The target is a HipA family toxin of a type II toxin-antitoxin system from Caudoviricetes, possibly a single domain of the protein. Its site is a helical surface that mixes aromatic side chains with many lysines.

Target sequence: MLEHNWKYERYKDEYLGKSHKFLENELNYYTKKLDKLQHKLEINRKNMTYINKYFNRMSERKYLWKINAIEEILNEYNSKYKLGSVL

Starting nanobody (VHH) sequence: QVQLQESGGGLVQAGGSLRLSCAASGTTVRIADAGWYRQAPGKEREFVATILEGDVTEYADSVKGRFTISRDNAKNTVYLQMNSLKPEDTAVYYCAVLLDDDDGTYYWGQGTQVTVSS

A model of the two together, with the target as the first chain:
């Protein structure tokens, strides 16, 4: 699993207090970004230089941190409202 | 079309400082992620520093505490402040950026020479 460190917490702070709708839109956006990047990395696996792969992996980690942070916040939100009633 | 303009390289004595700049032109799209890489003669290009969205930074161990990556989003420009330079920092320094567009296009600069004399 992706390491939860100060970089993850930085991205989580960006999303705290945002509306459910905003978070859903951001989740969709970064999921699409991640899918495109992972596809590019797979089809170029043998032909991509180490340095190009390294830079792409930095962005991949960013997308994963953002996605995981948004999912954590949405999960906490849904759990809290399930206990307290309606969204 | 998008172009990266690197500047700020040069000759400097050991212990000195330089500030590299990398400006993205030919686009209104902002830089999402950026990095600096370097290549010394006879060696492979290596990672130096990166700055991701939210000013999340990472550094190679060899430059931690001496180099600082930063950016000015209004100027679409990324910087590398290099302090306490050593002869082993001598290399061509390359800027790389990911623009914040739908396709996630990566661009590389042509490089700027940094030479650190003893």
């Amino acid at each position: 699993m992706l390491e939860h460190n100060w970089k993850y917490e930085r991205y989580k702070d960006e999303y705290l207090g945002k509306s459910h709708k905003f978070l859903e839109n951001e989740l969709n956006y970064y999921t699409k970004k991640l899918d495109k990047l992972q596809h590019k990395l797979e089809i170029n696996r043998k032909n991509m230089t180490y340095i190009n792969k390294y830079f792409n992996r930095m962005s991949e980690r960013k997308y994963l941190w953002k996605i995981n942070a948004i999912e954590e916040i949405l999960n906490e939100y849904n759990s809290k409202y399930k206990l307290g009633s309606v969204l | 079309q998008v172009q990266l303009q690197e500047s700020g390289g040069g000759l400097v004595q050991a212990g000195g400082s330089l500030r590299l700049s990398c400006a993205a032109s030919g686009t209104t799209v902002r830089i999402a992620d950026a990095g600096w890489y370097r290549q010394a003669p006879g060696k492979e290009r290596e990672f130096v520093a990166t700055i991701l969205e939210g000013d999340v930074t990472e550094y190679a161990d060899s430059v931690k505490g001496r180099f600082t990556i930063s950016r000015d989003n209004a100027k679409n420009t990324v910087y590398l402040q290099m302090n306490s330079l050593k002869p082993e920092d001598t290399a061509v320094y390359y800027c790389a950026v990911l623009l914040d567009d739908d396709d996630g296009t990566y661009y590389w600069g042509q490089g700027t020479q940094v030479t650190v004399s003893s």

All complexes described here were modelled, so the contacts and binding outcomes are predictions rather than measurements. Numbering runs sequentially along each chain, not by an antibody scheme, and every mutation was made in the binder.

## Candidate 1

With Ala32 to Ser, Leu98 to Tyr, Gly104 to Asn and Tyr106 to Phe, the binder was predicted to bind far less avidly than the starting design. Tyr106 had hydrogen-bonded to target Ser59, and Phe lacks its hydroxyl, but no reliable complex emerged to show the cause.

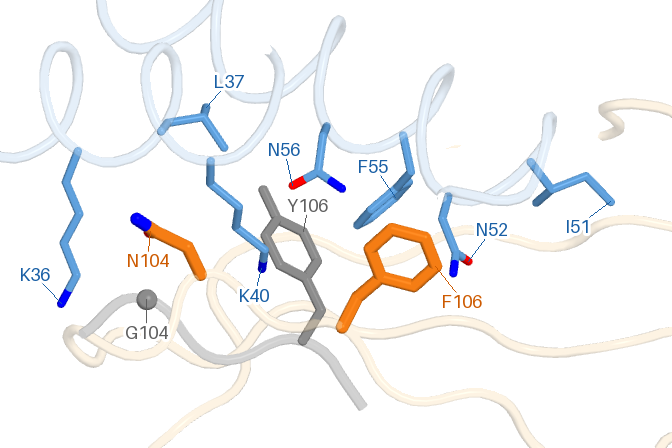
Tyr106 to Phe and Gly104 to Asn near target Lys40, Phe55 and Asn56, with old side chains gray, new ones orange and target residues blue. Each close-up shows one of several predicted models, with close polar atoms joined by dashes; the text counts only contacts that most of the models share.

## Candidate 2

Changing Leu98 to His, Asp100 to Tyr, Gly104 to Asn and Tyr106 to Thr helped predicted binding, and this became the current lead. Where glycine had only grazed the surface, Asn104 in CDR3 lay against target Leu37 and hydrogen-bonded to target Tyr63 and, through its backbone, target Lys40. His98 bonded to target Asn56 and Ser59, Thr106 kept only target Phe55, and Tyr100 lost the bond to target Tyr29. The new anchoring may have outweighed the losses.

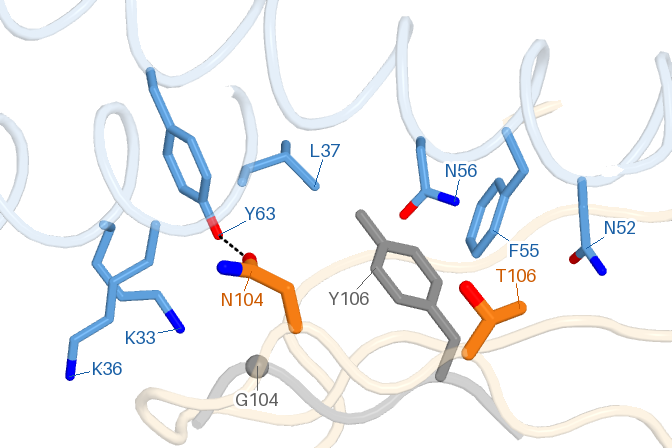
Tyr106 to Thr and Gly104 to Asn near target Leu37, Phe55 and Tyr63.

## Candidate 3

The variant with Ala32 to Ser, His98 to Ile, Thr105 to Asp and Thr106 to Phe, set against the current lead, was a weaker predicted binder. Ser32 gained a hydrogen bond to target Lys62 and Phe106 covered more surface, while Ile98 gave up histidine's hydrogen bonds. These mixed changes did not single out a cause.

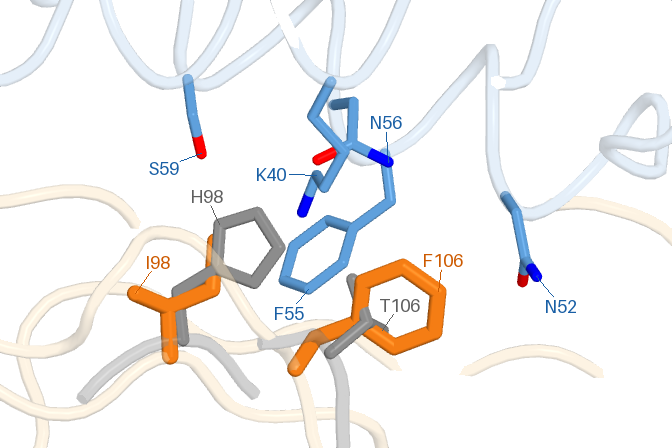
Thr106 to Phe and His98 to Ile near target Asn52, Phe55 and Asn56.

## Candidate 4

When the binder took on His98 to Leu, its modelled engagement was enhanced, and the mutation was carried forward. Leucine still rested on target Phe55 without bonding to target Asn56 or Ser59, and binder Thr106 gained a hydrogen bond to target Lys40. Histidine's bonds perhaps did not repay the cost of burying a polar ring.

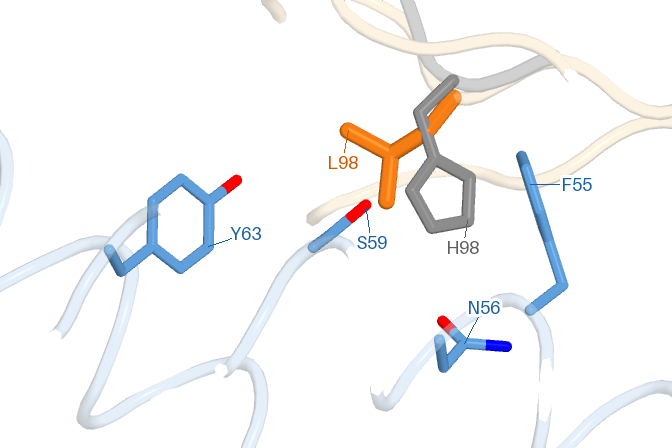
His98 to Leu near target Phe55, Asn56 and Ser59.

## Candidate 5

Compared with the current lead, the binder carrying Asp33 to Lys and Asp102 to Gln showed a large loss of predicted affinity. Its placement was uncertain. Asp33 had bonded to target Ser59 and formed a salt bridge with target Lys62, so reversing its charge plausibly introduced repulsion.

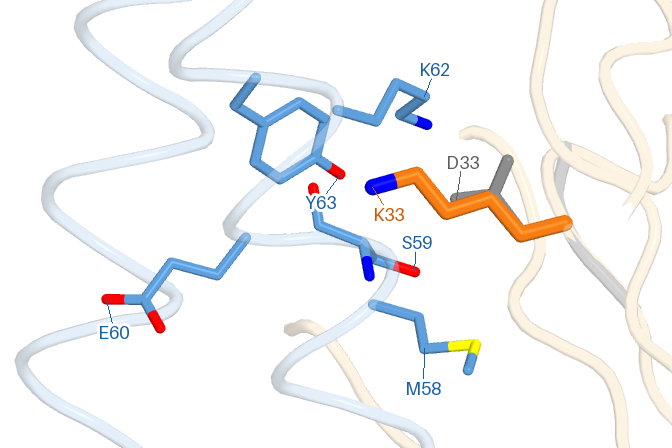
Asp33 to Lys, overlaid on the earlier pose, near target Ser59 and Lys62.

## Candidate 6

It seemed that Ala34 to Val and Thr106 to Phe left computed affinity much lower. Val34 added no contact. Phe106 lost threonine's hydrogen bonds to target Lys40 and Asn56, and binder Leu98 came away from target Phe55, suggesting that the ring crowded its neighbour.

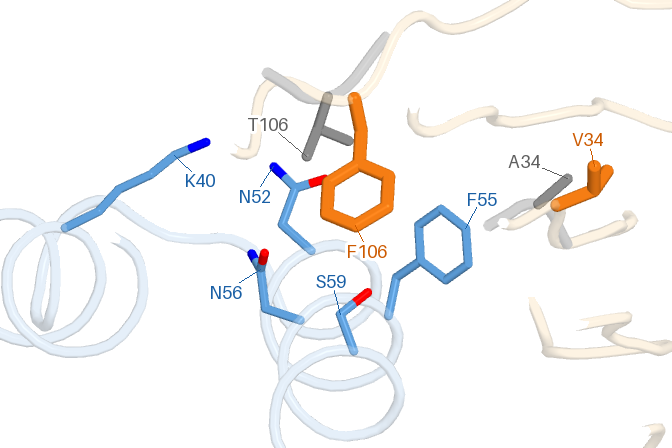
Thr106 to Phe and Ala34 to Val near target Lys40, Phe55 and Asn56.

## Candidate 7

With Glu58 to Thr and Asp101 to Phe, the binder was expected to bind far less avidly. Glu58 had paired with target Lys7 and Arg61, and the Asp101 backbone had bonded to target Lys33. Removing acids probably suited this basic surface poorly, though there was no dependable structure to check.

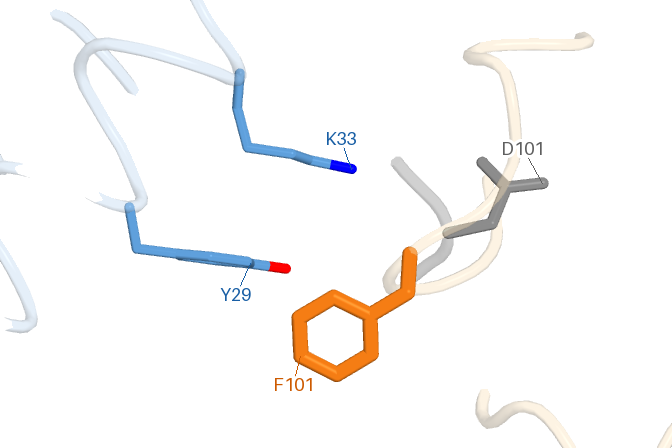
Asp101 to Phe, overlaid on the earlier pose, near target Tyr29 and Lys33.

## Candidate 8

Changing Ala32 to Val, Asp33 to Tyr, Tyr100 to Phe and Asn104 to Ser badly hurt predicted binding. The complex was unresolved, but tyrosine cannot keep the salt bridge to target Lys62, and serine may be too short to span target Lys33 and Tyr63 as asparagine had.

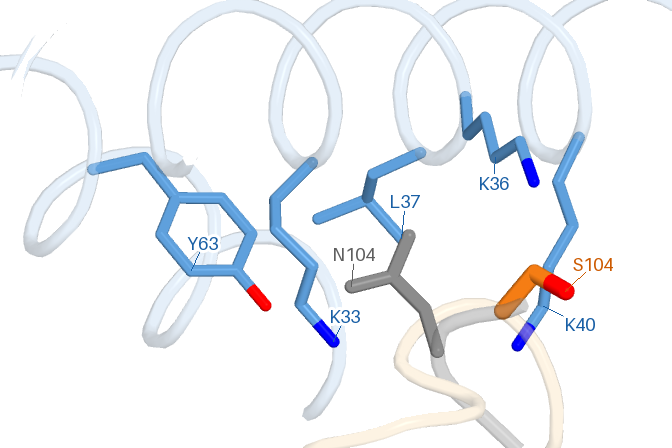
Asn104 to Ser, overlaid on the earlier pose, near target Lys33, Leu37 and Tyr63.

## Candidate 9

The Thr50 to Leu and Tyr100 to Arg variant was a much weaker predicted binder than the current lead. Arg100 gained a salt bridge to target Glu26, and Leu50 reached target Tyr54. However, binder Tyr37 lost target Tyr54 and Phe55, and binder Phe47 lost target Met58. The larger leucine may have wedged the framework off this hydrophobic patch.

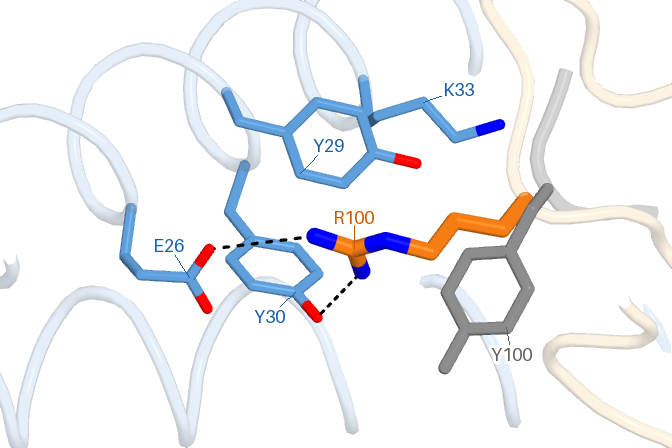
Tyr100 to Arg near target Glu26, Tyr29 and Tyr30.

## Candidate 10

When the binder took on Glu53 to Gly and Asn104 to Val, its modelled engagement was severely impaired. No trustworthy arrangement was found. Glycine removed the acid paired with target Lys62, and valine removed the amide suited to bonding with target Lys33 and Tyr63; either could have mattered.

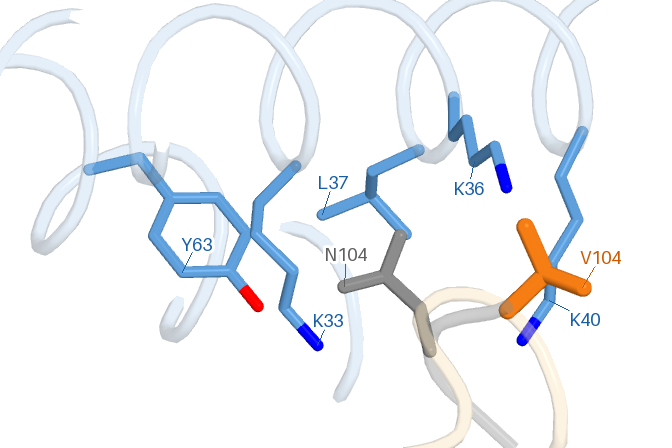
Asn104 to Val, overlaid on the earlier pose, near target Lys33, Leu37 and Tyr63.

## Candidate 11

Against the current lead, the binder carrying Leu52 to Met and Tyr100 to Val showed a steep loss of predicted affinity. Met52 kept target Met58 but lost target Lys62, and neighbouring binder Glu53 lost target Tyr30 and Lys66. CDR2 apparently sat less snugly, although the Val100 backbone gained a bond to target Tyr29.

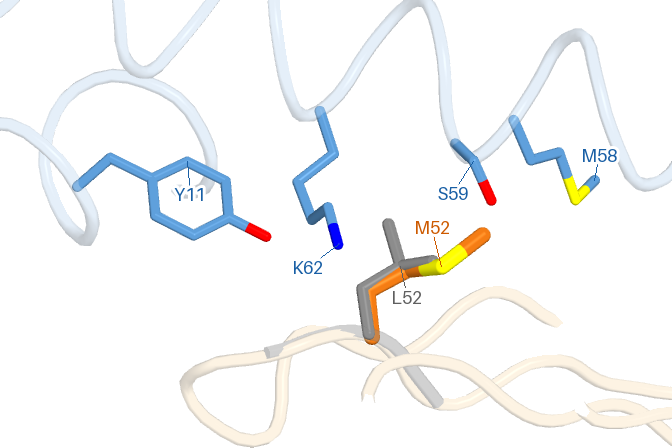
Leu52 to Met near target Met58 and Lys62.

## Candidate 12

Together, Ala32 to Ser, Leu98 to Arg, Tyr100 to Asp and Thr106 to Phe appeared to leave computed affinity far lower. The binder could not be placed reliably. A charge beside target Phe55 and the loss of threonine's hydrogen bonds were both plausible causes.

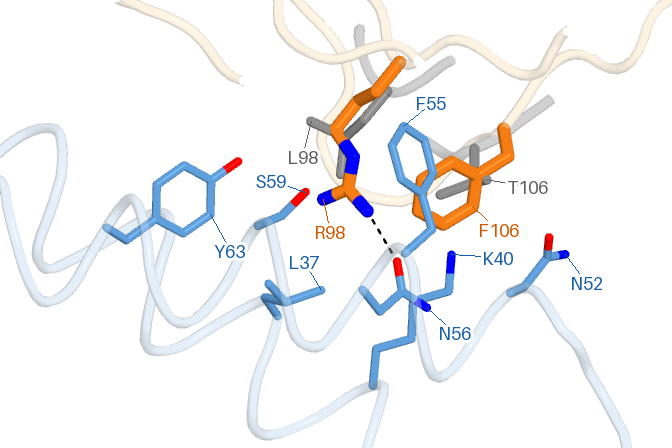
Thr106 to Phe and Leu98 to Arg near target Lys40, Phe55 and Asn56.

## Candidate 13

With Gly35 to Arg, Glu58 to Gln, Asp102 to Glu and Asp103 to Asn, the binder was predicted to bind much less avidly. The geometry was uncertain, but neutral amides cannot keep the salt bridges from Glu58 to target Lys7 and Arg61, or from Asp103 to target Lys36. Arg35 may also have lacked room beside target Phe55.

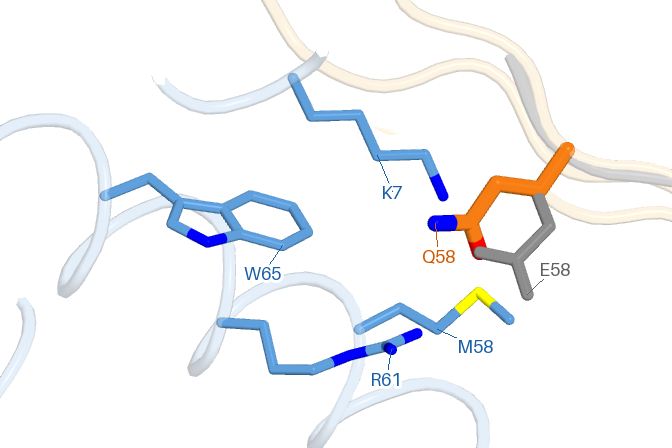
Glu58 to Gln, overlaid on the earlier pose, near target Lys7 and Arg61.

## Candidate 14

Changing Thr57 to Tyr and Tyr100 to Asp helped predicted binding, and both entered the current lead. Each replaced a residue that had only skimmed the target. Tyr57 settled against target Trp6, while Asp100 restored the hydrogen bond to target Tyr29 and added negative charge near the target's lysines. Together they apparently outweighed losses elsewhere, including the bonds from binder Glu53 to target Tyr30 and from binder Thr106 to target Lys40.

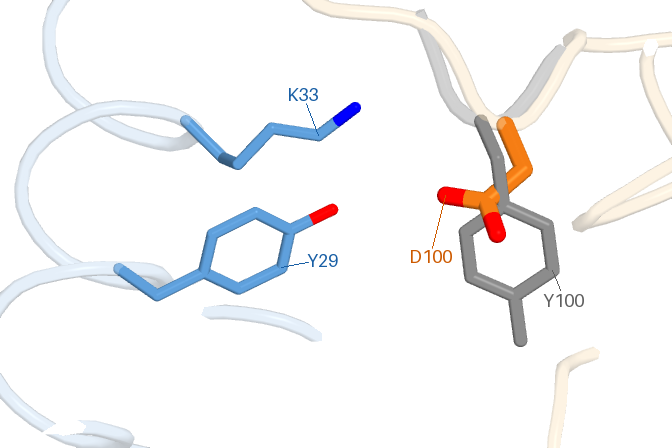
Tyr100 to Asp near target Tyr29 and Lys33.

## Candidate 15

The variant with Ala34 to Val, Glu53 to Asp, Tyr57 to Thr and Asn104 to Asp was a far weaker predicted binder than the current lead. The shorter Asp53 no longer reached target Lys62, and Thr57 gave up the close fit with target Trp6. Asp104 gained a salt bridge to target Lys33 but lost target Leu37. Extra negative charge seemingly could not make up for poorer fit.

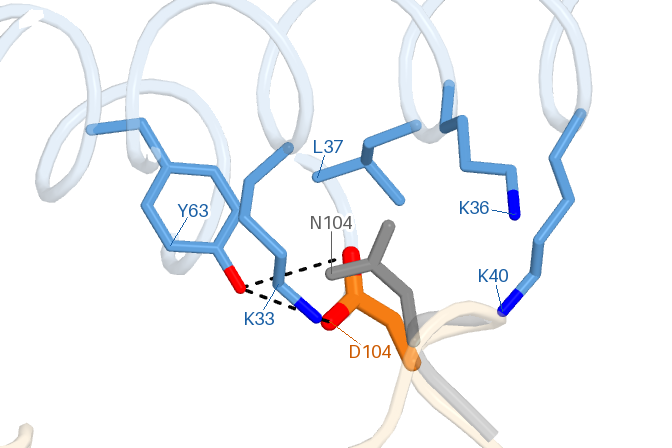
Asn104 to Asp near target Lys33, Leu37 and Tyr63.

## Candidate 16

When the binder took on Asp33 to Glu, Ala34 to Tyr, Gly35 to Trp and Asp103 to Val, its modelled engagement was greatly impaired. No convincing complex formed. Two large rings may have overfilled the space by target Phe55, and valine could not pair with target Lys36.

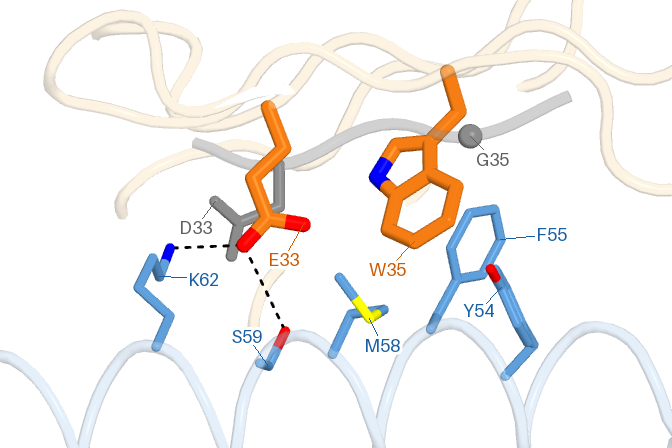
Asp33 to Glu and Gly35 to Trp near target Phe55, Ser59 and Lys62.

## Candidate 17

It seemed that Gly54 to Val and Val97 to Arg left predicted affinity much lower. Val54 added contact with target Arg10, Tyr11 and Glu14, while Arg97 found no lasting partner. Binder Asp33, Phe47 and Leu52 lost contacts with target Ser59, Met58 and Lys62 respectively, suggesting that gains at the rim came at the centre's expense.

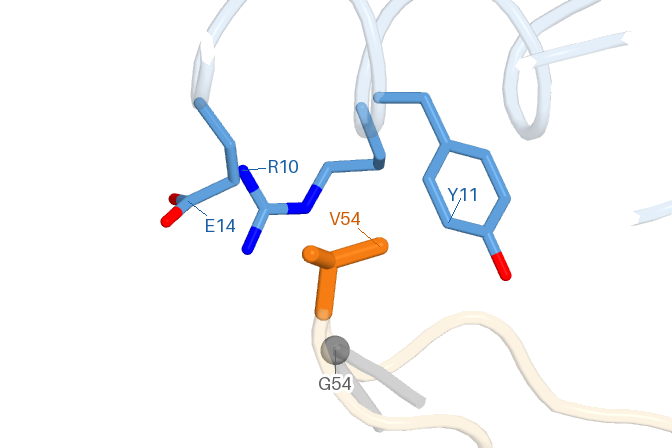
Gly54 to Val near target Arg10, Tyr11 and Glu14.

## The resulting design

Candidate 14 was the best overall, with far better predicted binding than the start. Its net mutations were Thr57 to Tyr, Gly104 to Asn and Tyr106 to Thr.

Final sequence: QVQLQESGGGLVQAGGSLRLSCAASGTTVRIADAGWYRQAPGKEREFVATILEGDVYEYADSVKGRFTISRDNAKNTVYLQMNSLKPEDTAVYYCAVLLDDDDNTTYWGQGTQVTVSS

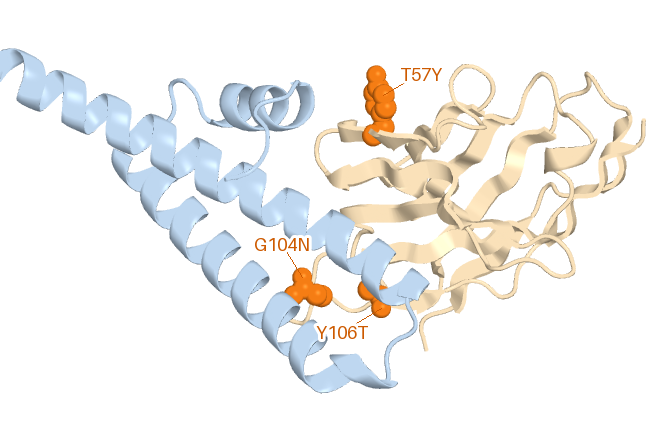
The final complex, with the target pale blue, the binder pale orange and side chains that differ from the start as orange spheres.

The predictions favored a close hydrophobic fit over target Ile51, Tyr54, Phe55 and Met58, supplied by binder Tyr37, Phe47, Thr50, Leu52, Leu98 and Trp108. Leucine over histidine at 98 was the only preference tested alone. Around this centre, they favored acids within reach of lysines: binder Asp33 and Glu53 for target Lys62, and binder Asp103 for target Lys36. The best binder also had an aromatic at 57, a hydrogen-bonding aspartate at 100, asparagine at 104 and a compact threonine at 106.

Disfavored combinations removed interface acids, introduced positive charge, put Phe at binder position 106, or enlarged binder positions 34, 35, 50 or 54. New contacts at the rim did not compensate in any candidate that loosened the hydrophobic centre.